# A nanobody against a gammaproteobacterial DNA-binding protein

A tyrosine sits on a short helix of this target, a DNA-binding protein from Gammaproteobacteria, offering both an aromatic face and a hydrogen-bonding hydroxyl. An arginine lies one turn along, and neighboring helices supply a patch of hydrophobic side chains. Every structure and binding outcome here is a computed prediction, and none comes from an experiment.

Target sequence: MSIDDEIRAHLERLGVVPLLGGLIPESVTAELLGYAPSYLRRLAAAGQPPLPYVRRGNRRFYKVDDIRRFATETVG

Starting nanobody: QVQLVESGGGLVQPGGRLRLSCAASGFTDSRRNDQWYRQSPGTERELVAAIDSTRGITDYGDSVKGRFTISRDNAKTTVYLEMNSLKPEDTATYYCSAPRFLKKYWGRGTQVTVSS

A model of the two together, with the target as the first chain:
Amino acid sequence: MSIDDEIRAHLERLGVVPLLGGLIPESVTAELLGYAPSYLRRLAAAGQPPLPYVRRGNRRFYKVDDIRRFATETVG
Amino acid sequence: QVQLVESGGGLVQPGGRLRLSCAASGFTDSRRNDQWYRQSPGTERELVAAIDSTRGITDYGDSVKGRFTISRDNAKTTVYLEMNSLKPEDTATYYCSAPRFLKKYWGRGTQVTVSS
Repeated sequence: MSIDDEIRAHLERLGVVPLLGGLIPESVTAELLGYAPSYLRRLAAAGQPPLPYVRRGNRRFYKVDDIRRFATETVG
Repeated sequence: QVQLVESGGGLVQPGGRLRLSCAASGFTDSRRNDQWYRQSPGTERELVAAIDSTRGITDYGDSVKGRFTISRDNAKTTVYLEMNSLKPEDTATYYCSAPRFLKKYWGRGTQVTVSS
């Protein structure tokens, strides 16, 4: 089973449908990465987001491709 | 592989203090977001505190802000939870946790009971 298949299955369990361009809400992204619920928000507020994000209104979104890349790069 | 072992739980009177420890081993990823959760019977597990291993950024659940402090020992890869001004409402099993893609690593938990 591919990483993309695992991500998709997890999103389906959560009832989350990515926005156009594969955008995932910040809270869901934190869950996919195993982080505390507010961790990504605090990093972004500190000017040190660990991966790129797109802002829509007052919300941050993360591309599925960036999440996959981030998750697979950390261990080499 | 990865192991998380909590210790330091016990019975304490209201207003008392405890220090929980989480010994972590088997991690190779320096980008850790160590977390403490707690769960009382009949409730869902809730976040108590979290700390960023790189930047030291901390976060706390609303009910414990100002009373609990999360910290880590860089030399020993140990995460601590200092609990002050304990209340009966803090009675719960406390679990340490660390990130894993699509899930989390969990310890077995340590019981904290606050009772007069």

Residues are numbered sequentially along each chain, without an antibody numbering scheme. In the starting model, the binder's CDR1 and CDR2 loops meet the target's Tyr35, Tyr39 and Arg42, while CDR3 reaches the hydrophobic patch around the target's Ile7 and Leu32. All mutations are in the binder. Each variant is built on, and compared with, the working design, meaning the best so far.

## 1. N33D/D52N

N33D/D52N is predicted to bind much more weakly than the starting design. The binder's Asn33 lies against the target's Tyr35 and Tyr39 and hydrogen-bonds to the Ala36 backbone, while the binder's Asp52 bonds to Tyr39. With amide and acid swapped, the model finds no reliable placement, so contacts cannot explain the loss.

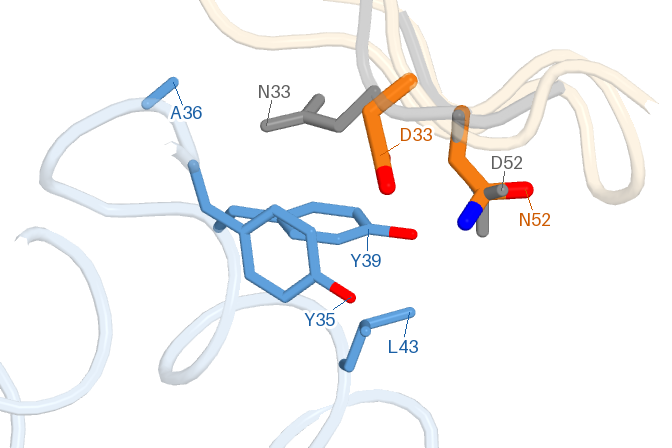
N33D/D52N laid onto the earlier pose near target Tyr35, Ala36 and Tyr39, with old side chains gray, new ones orange and target residues blue. Dashes in these pictures mark polar contacts in a single prediction; the discussion ignores those that don't recur across predictions.

## 2. N33D/K103S

With N33D/K103S, the nanobody is predicted to bind more tightly, and this becomes the working design. In CDR1, Asp33 hydrogen-bonds to both target tyrosines, Tyr35 and Tyr39, whose hydroxyls are good donors for a carboxylate. Binder position 103 only grazes the target's Gly34 before and after.

The binder also settles differently: its Arg31 gains a salt bridge to the target's Glu73, and its Leu47 and Ala50 meet Tyr39, although its Gln35 loses its backbone bonds. Asp33 is a plausible contributor, but the mutations are not separated.

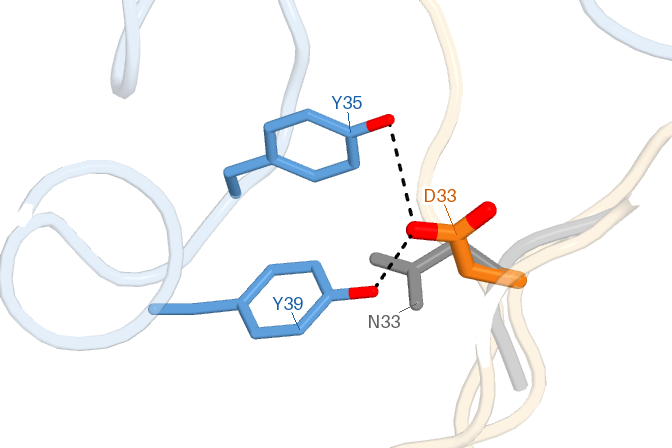
N33D beside target Tyr35 and Tyr39, with the old binder laid onto the new pose.

## 3. D33T/I57W/Y105P

D33T/I57W/Y105P is predicted to bind more weakly. The binder's Thr33 still touches the target's Tyr35 but bonds to neither tyrosine. In CDR2, bulky Trp57 spreads over the target's Tyr39, Arg42 and Leu43, where isoleucine meets Gln48, and Pro105 in CDR3 gives up a faint contact with the target's tail. The binder moves, and its Arg31 salt bridge breaks. The tryptophan's added surface apparently fails to cover these losses.

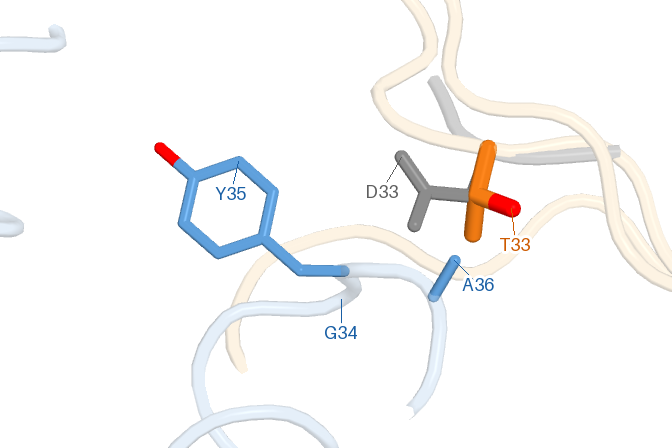
D33T near target Gly34, Tyr35 and Ala36, with the old binder laid onto the new pose.

## 4. R31K/L102I

Predicted binding is much weaker for R31K/L102I. The binder's Lys31 merely rests against the target's Thr74, losing arginine's salt bridge to Glu73 and backbone bond to Val75. In CDR3, Ile102 keeps leucine's contacts with the target's His10 and Leu32 and adds Glu6. The visible damage is mainly at position 31, though isoleucine's branching close to the backbone could also matter.

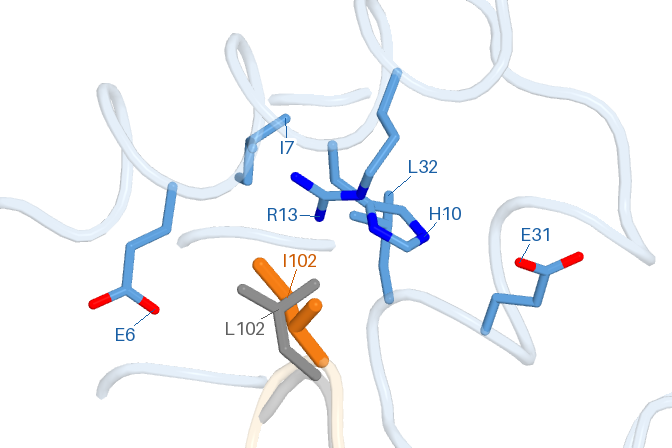
L102I beside target Glu6, His10 and Leu32.

## 5. D33K/R100L/L102K

D33K/R100L/L102K is predicted to bind far more weakly, and the model cannot place it with confidence. Binder position 33 loses the acid that accepts the tyrosines' hydrogen bonds, and Lys102 brings a charge where leucine covers the target's His10 and Leu32. Either could be costly. The binder's Arg100, here replaced by leucine, only skims the target in the working design.

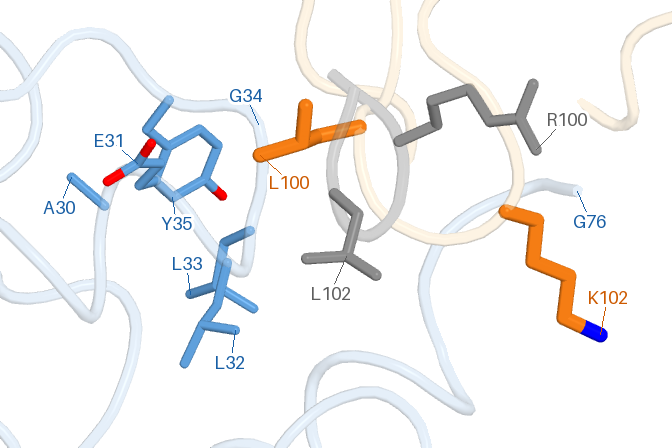
L102K and R100L laid onto the earlier pose near target Leu32, Leu33 and Gly34.

## 6. R55N/D59E

The CDR2 pair R55N/D59E is also predicted to bind much more weakly. The binder's Asn55 bonds to the target's Gln48 but loses arginine's bond to the Pro49 backbone. Its Glu59 keeps the salt bridge with the target's Arg42 and reaches Ser38, yet leaves Tyr39. As the binder shifts, its Asp33 trades both tyrosine bonds for Arg42 and the Ala36 backbone. The longer acid may be disturbing the fit around Tyr39.

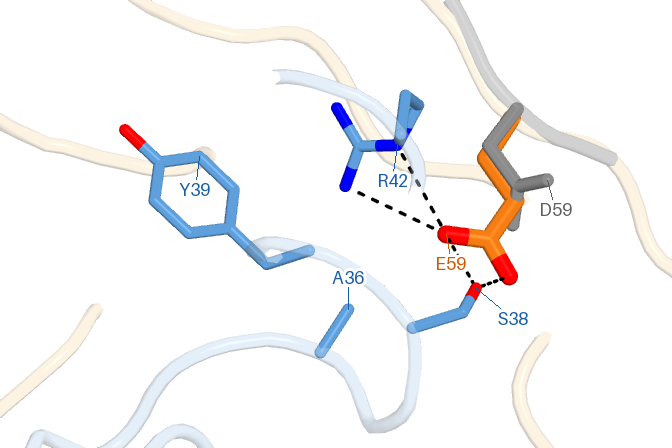
D59E near target Ser38, Tyr39 and Arg42, with the old binder laid onto the new pose.

## 7. R55Y/L102F

For R55Y/L102F, the prediction is weaker binding. The binder's Tyr55 lies against and bonds to the target's Gln48, losing the bond to Pro49. Its Phe102 reaches the target's Ile3, Glu6 and Ile7, keeps Leu32 and leaves His10. The binder repositions, losing its Arg31 salt bridge and Asp33 tyrosine bonds, which may offset any benefit from the larger rings.

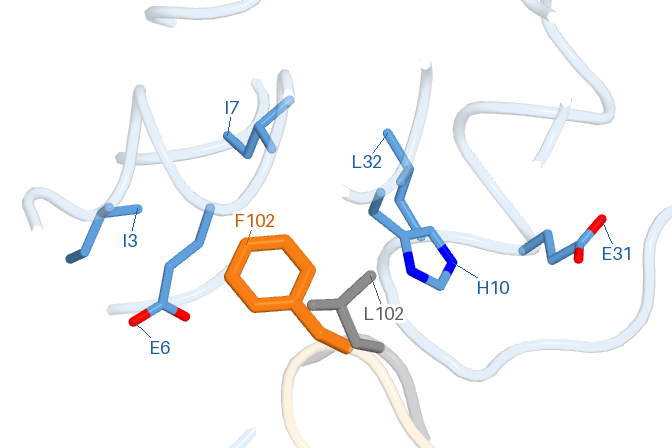
L102F among target Ile3, Glu6, Ile7, His10 and Leu32.

## 8. D33G/Y105H

D33G/Y105H is predicted to bind far more weakly. With no side chain, the binder's Gly33 only brushes the target's Tyr35 and bonds to neither tyrosine. Its His105 loses tyrosine's light touch on the target's Val75 and Gly76. The missing carboxylate is the likelier cause, since it makes the more substantial contacts.

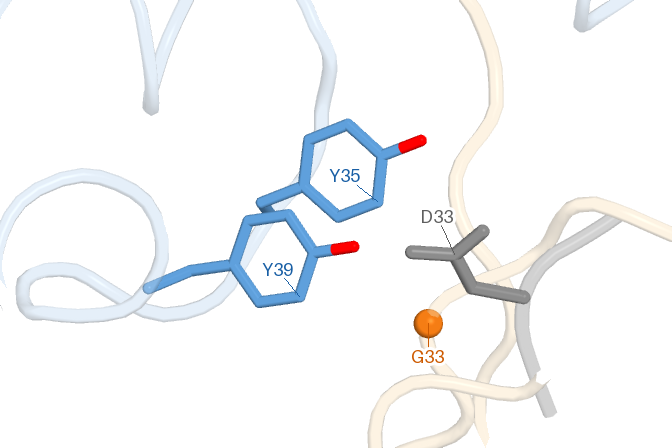
D33G beside target Tyr35 and Tyr39.

## 9. D59S/L102V

The model predicts much weaker binding for D59S/L102V. The binder's Ser59 stays against the target's Tyr39 but, being short and neutral, loses the contact and salt bridge with Arg42. Its Val102 retains leucine's partners on the target, His10 and Leu32. Losing the acid is the clearest change, although valine may also cover its patch less fully.

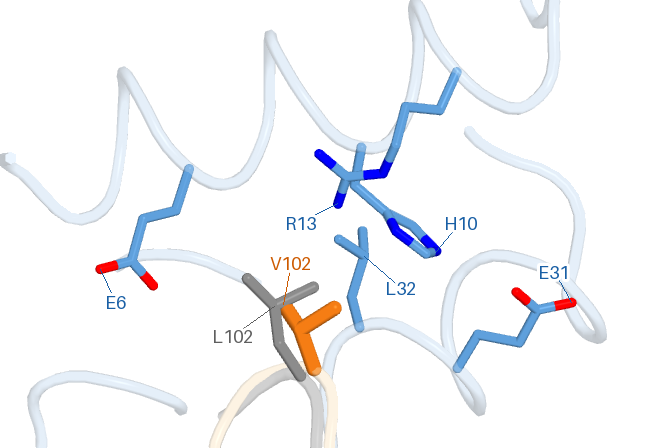
L102V beside target His10 and Leu32.

## 10. I57V/K104P

I57V/K104P is predicted to bind more tightly and is carried forward as the working design. Where the binder's Ile57 meets only the target's Gln48, the smaller Val57 nestles among Arg42, Leu43, Ala46 and Gln48, and makes a hydrogen bond with Tyr39 through its backbone. Pro104 keeps lysine's contact with the target's Gly34 and may stiffen CDR3.

In the adjusted pose, the binder's Arg31 leaves the target's Glu73 for the Gln48 and Pro49 backbone, and its Asp33 bonds to Tyr35 alone. The Glu73 salt bridge thus looks dispensable. Closer seating of CDR2 is a reasonable explanation, though either mutation could be responsible.

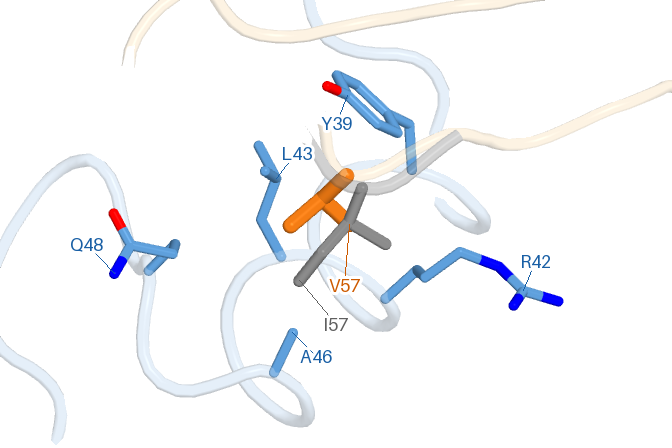
I57V among target Tyr39, Arg42, Leu43, Ala46 and Gln48, with the old binder laid onto the new pose.

## 11. D33E/Q35N

D33E/Q35N is predicted to bind much more weakly. The binder's longer Glu33 forms a salt bridge with the target's Arg42 but drops the hydrogen bond to Tyr35. The binder's Gln35, which in the working design again bonds to the backbone of the target's Gly34 and Ala36, loses both bonds as the shorter asparagine. The pose changes too, suggesting that reach matters here even when the chemistry is conserved.

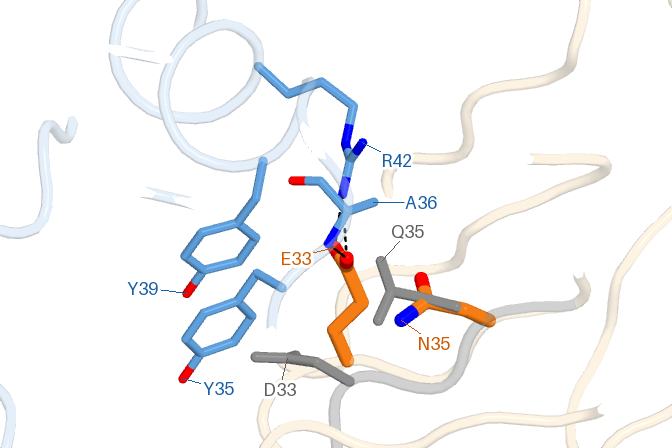
D33E/Q35N near target Tyr35, Ala36, Tyr39 and Arg42, with the old binder laid onto the new pose.

## 12. R32Y/D34I/R55G

Tighter binding is predicted for R32Y/D34I/R55G, which becomes the working design. Binder positions 32 and 34 make no lasting contact with the target before or after, and Gly55 gives up arginine's contact with the target's Gln48. Elsewhere, the binder's Asp33 and the backbone of its Ile51 gain bonds to the target's Tyr39, while its Arg31 lets go of the Gln48 loop. Direct contacts of the mutated residues do not explain the gain; an effect on loop shape is possible.

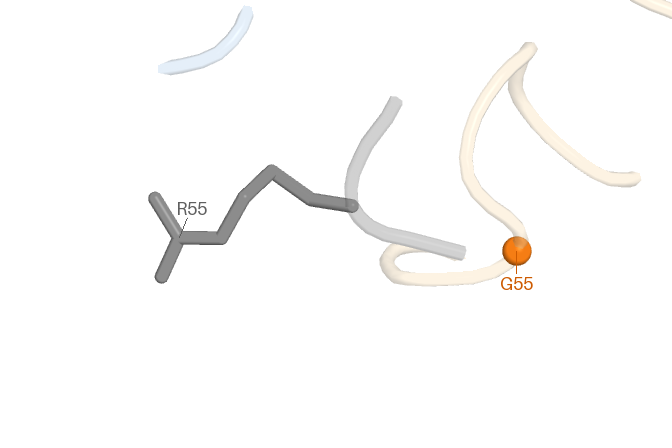
R55G, with the old binder laid onto the new pose and no target residue near enough to draw.

## 13. D59T/F101I/Y105I

D59T/F101I/Y105I is predicted to bind far more weakly. The binder's Thr59 still touches the target's Tyr39 but loses aspartate's bonds to Ser38 and the Tyr39 backbone, along with the Arg42 contact. In the target's hydrophobic pocket, the binder's Ile101 keeps Ile7, Ile67 and Ala71 and adds Leu33, but misses Ile3, Glu6 and Leu32, which phenylalanine reaches. Binder Ile105 leaves the target's tail. Both main contact areas change, so the cost may be shared.

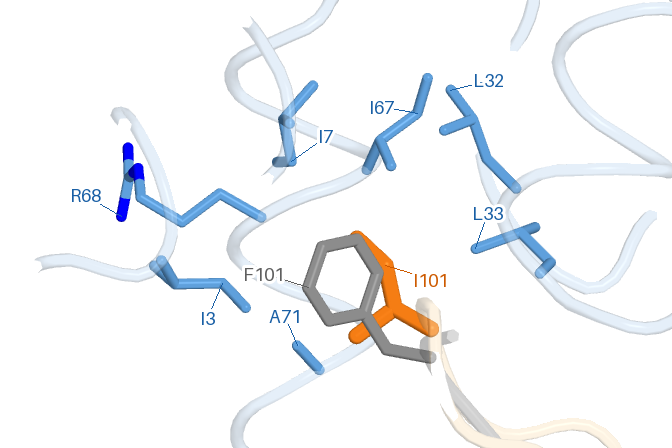
F101I among target Ile3, Ile7, Leu32, Leu33, Ile67 and Ala71.

## 14. T28H/A50M/F101L

With T28H/A50M/F101L, predicted binding is again much weaker. The binder's His28 gains contact with the target's Gly76, and its Met50 lies against Tyr39 as alanine does. Its Leu101 stays in the pocket, exchanging the target's Glu6 and Ile67 for Leu33. The binder's Asp33 switches from Tyr39 to Tyr35. Methionine may crowd Tyr39, and leucine may fill the pocket less well than a flat ring.

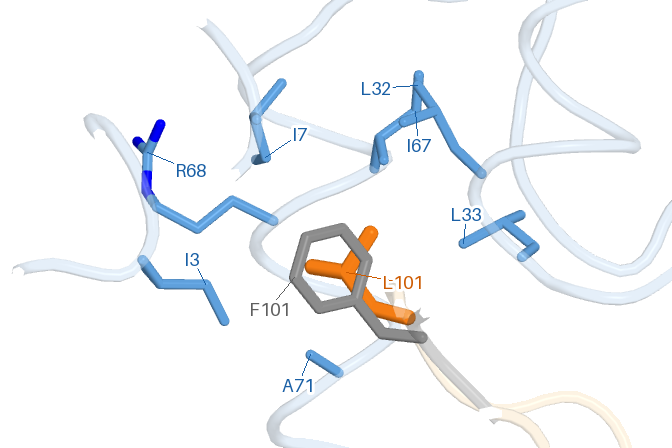
F101L among target Ile3, Ile7, Leu32, Leu33 and Ala71.

## 15. I51L/F101L

I51L/F101L is predicted to bind more weakly. The binder's Leu51 loses the backbone-mediated bond to the target's Tyr39. Its Leu101 keeps most of phenylalanine's partners, this time including the target's Ile67, but not Glu6. As in variant 14, the binder's Asp33 moves to Tyr35 and its Asp59 releases Ser38. The shared F101L is a suspect, though it is never tested alone.

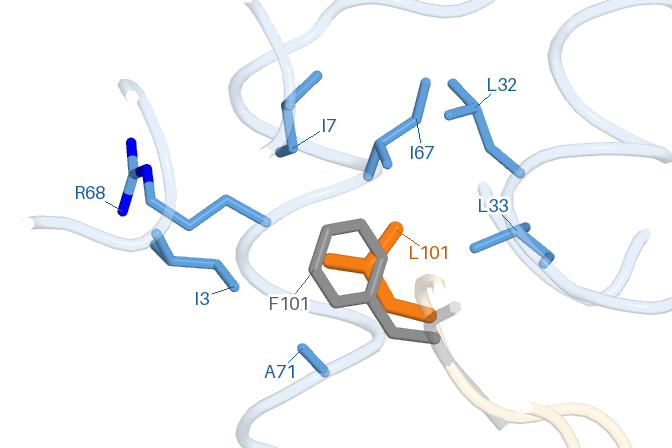
F101L among target Ile3, Ile7, Leu32, Ile67 and Ala71.

## 16. F27Y/Y105T

The prediction for F27Y/Y105T is weaker binding. In CDR1, Tyr27 gains a glancing contact with the target's Val75, while the binder's Thr105 loses a similarly light one with Val75 and Gly76. These peripheral changes do little to explain the result.

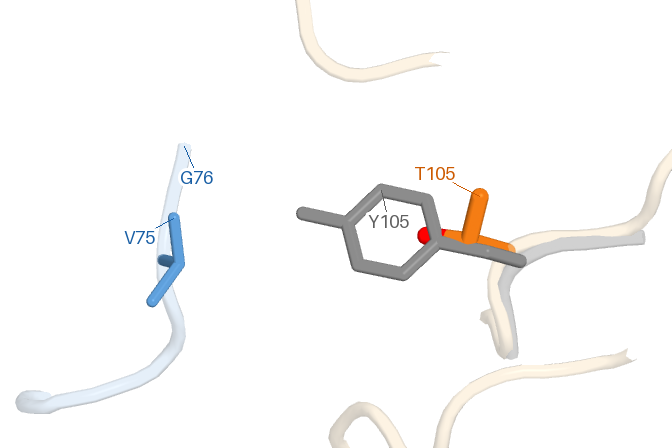
Y105T near target Val75 and Gly76.

## 17. D52N/G56S

D52N/G56S is predicted to bind about as tightly as the working design, which stays in place. The binder's Asn52 keeps the bond to the target's Tyr39, which runs through the backbone and so should not need an acid. Its Ser56 only grazes the target's Gln48. D52N is tolerated here, so the loss in variant 1 probably depends on context.

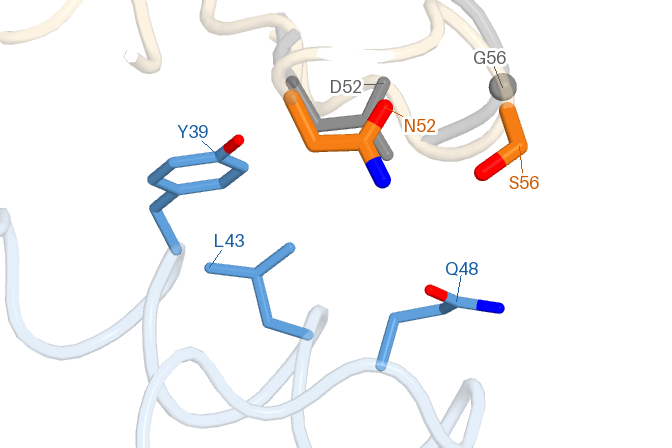
D52N/G56S near target Tyr39, Leu43 and Gln48.

## 18. R100Y/F101Q

R100Y/F101Q is predicted to bind far more weakly. The binder's Tyr100 meets the target's Val75 but loses the backbone bond to Leu33. Polar Gln101 abandons the pocket, only skimming the target's Leu32 and Leu33, and the binder's Leu102 loses its backbone bond to Leu32. An amide is a poor match for this oily surface, which probably helps to dislodge CDR3.

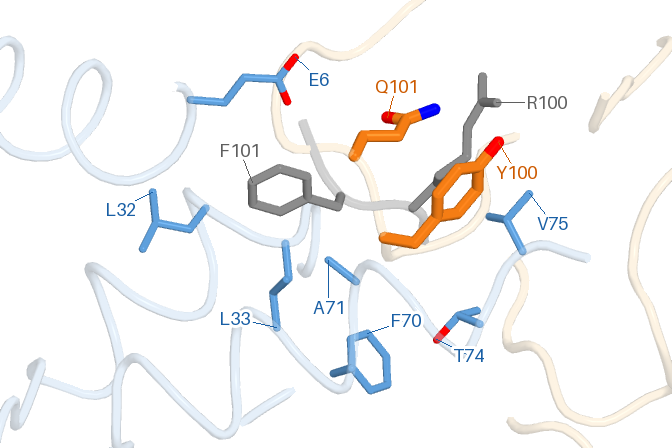
F101Q/R100Y near target Leu32, Leu33, Ala71 and Val75.

## 19. I51Y/R100I/F101M

Much weaker binding is predicted for I51Y/R100I/F101M, which yields no dependable pose. The mutations replace the binder's Ile51, bonded to the target's Tyr39; its Arg100, bonded to Leu33; and its pocket-filling Phe101. Disturbing CDR2 and CDR3 together may be too much, but there are no contacts to show which change matters.

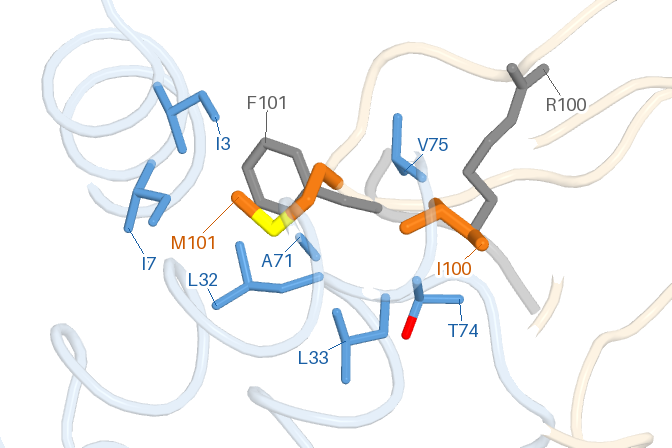
F101M and R100I laid onto the earlier pose near target Ile7, Leu32, Leu33 and Ala71.

## The best design and what the target wants

Variant 12 is the best overall. It carries R32Y/N33D/D34I/R55G/I57V/K103S/K104P, has a confidently modelled interface, and is predicted to bind much more tightly than the start.

Final nanobody: QVQLVESGGGLVQPGGRLRLSCAASGFTDSRYDIQWYRQSPGTERELVAAIDSTGGVTDYGDSVKGRFTISRDNAKTTVYLEMNSLKPEDTATYYCSAPRFLSPYWGRGTQVTVSS

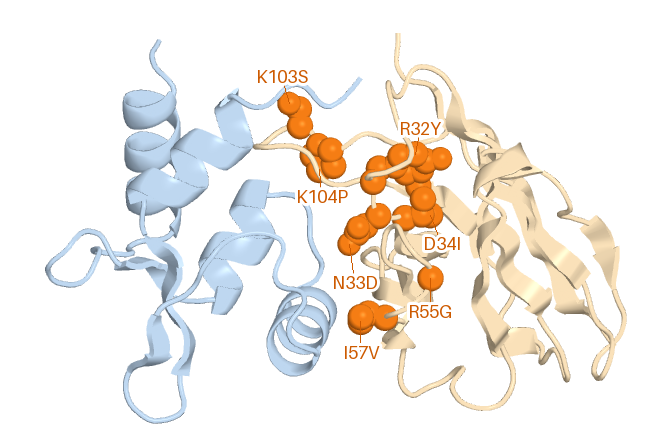
The final complex, with the target pale blue, the binder pale orange and side chains that differ from the start as orange spheres.

The predictions favor a binder that surrounds the target's Tyr39 with short side chains and backbone hydrogen bonds. Aspartate suits binder position 33, where it bonds to Tyr39, and position 59, where it bonds to Ser38 and the Tyr39 backbone and lies against Arg42. The binder's Ala50, Ile51 and Asp52 complete this enclosure, and asparagine is tolerated at 52. A compact valine at binder position 57 fits the target's Leu43, Ala46 and Gln48, while glutamine at 35 has the reach for the target's Gly34 and Ala36 backbone.

In CDR3, the predictions favor phenylalanine at 101, in the pocket formed by the target's Ile3, Ile7, Leu32, Ile67 and Ala71, and leucine at 102 against the target's His10 and Leu32. Backbone bonds from binder positions 100 and 102 secure the loop, and the binder's Pro99 and Pro104 rest on the target's Gly34.

The changes to avoid are lengthening or removing the acids at binder positions 33 and 59, and replacing the binder's Phe101 or Leu102, especially with polar or charged residues. Every variant replacing the binder's Arg100 or Tyr105 is also predicted to bind more weakly, though Tyr105 makes little contact. Because mutations always come in groups, these preferences are inferences. Taken together, they favor a close fit at the target's Tyr39 and a well-filled hydrophobic pocket over added bulk or extra salt bridges.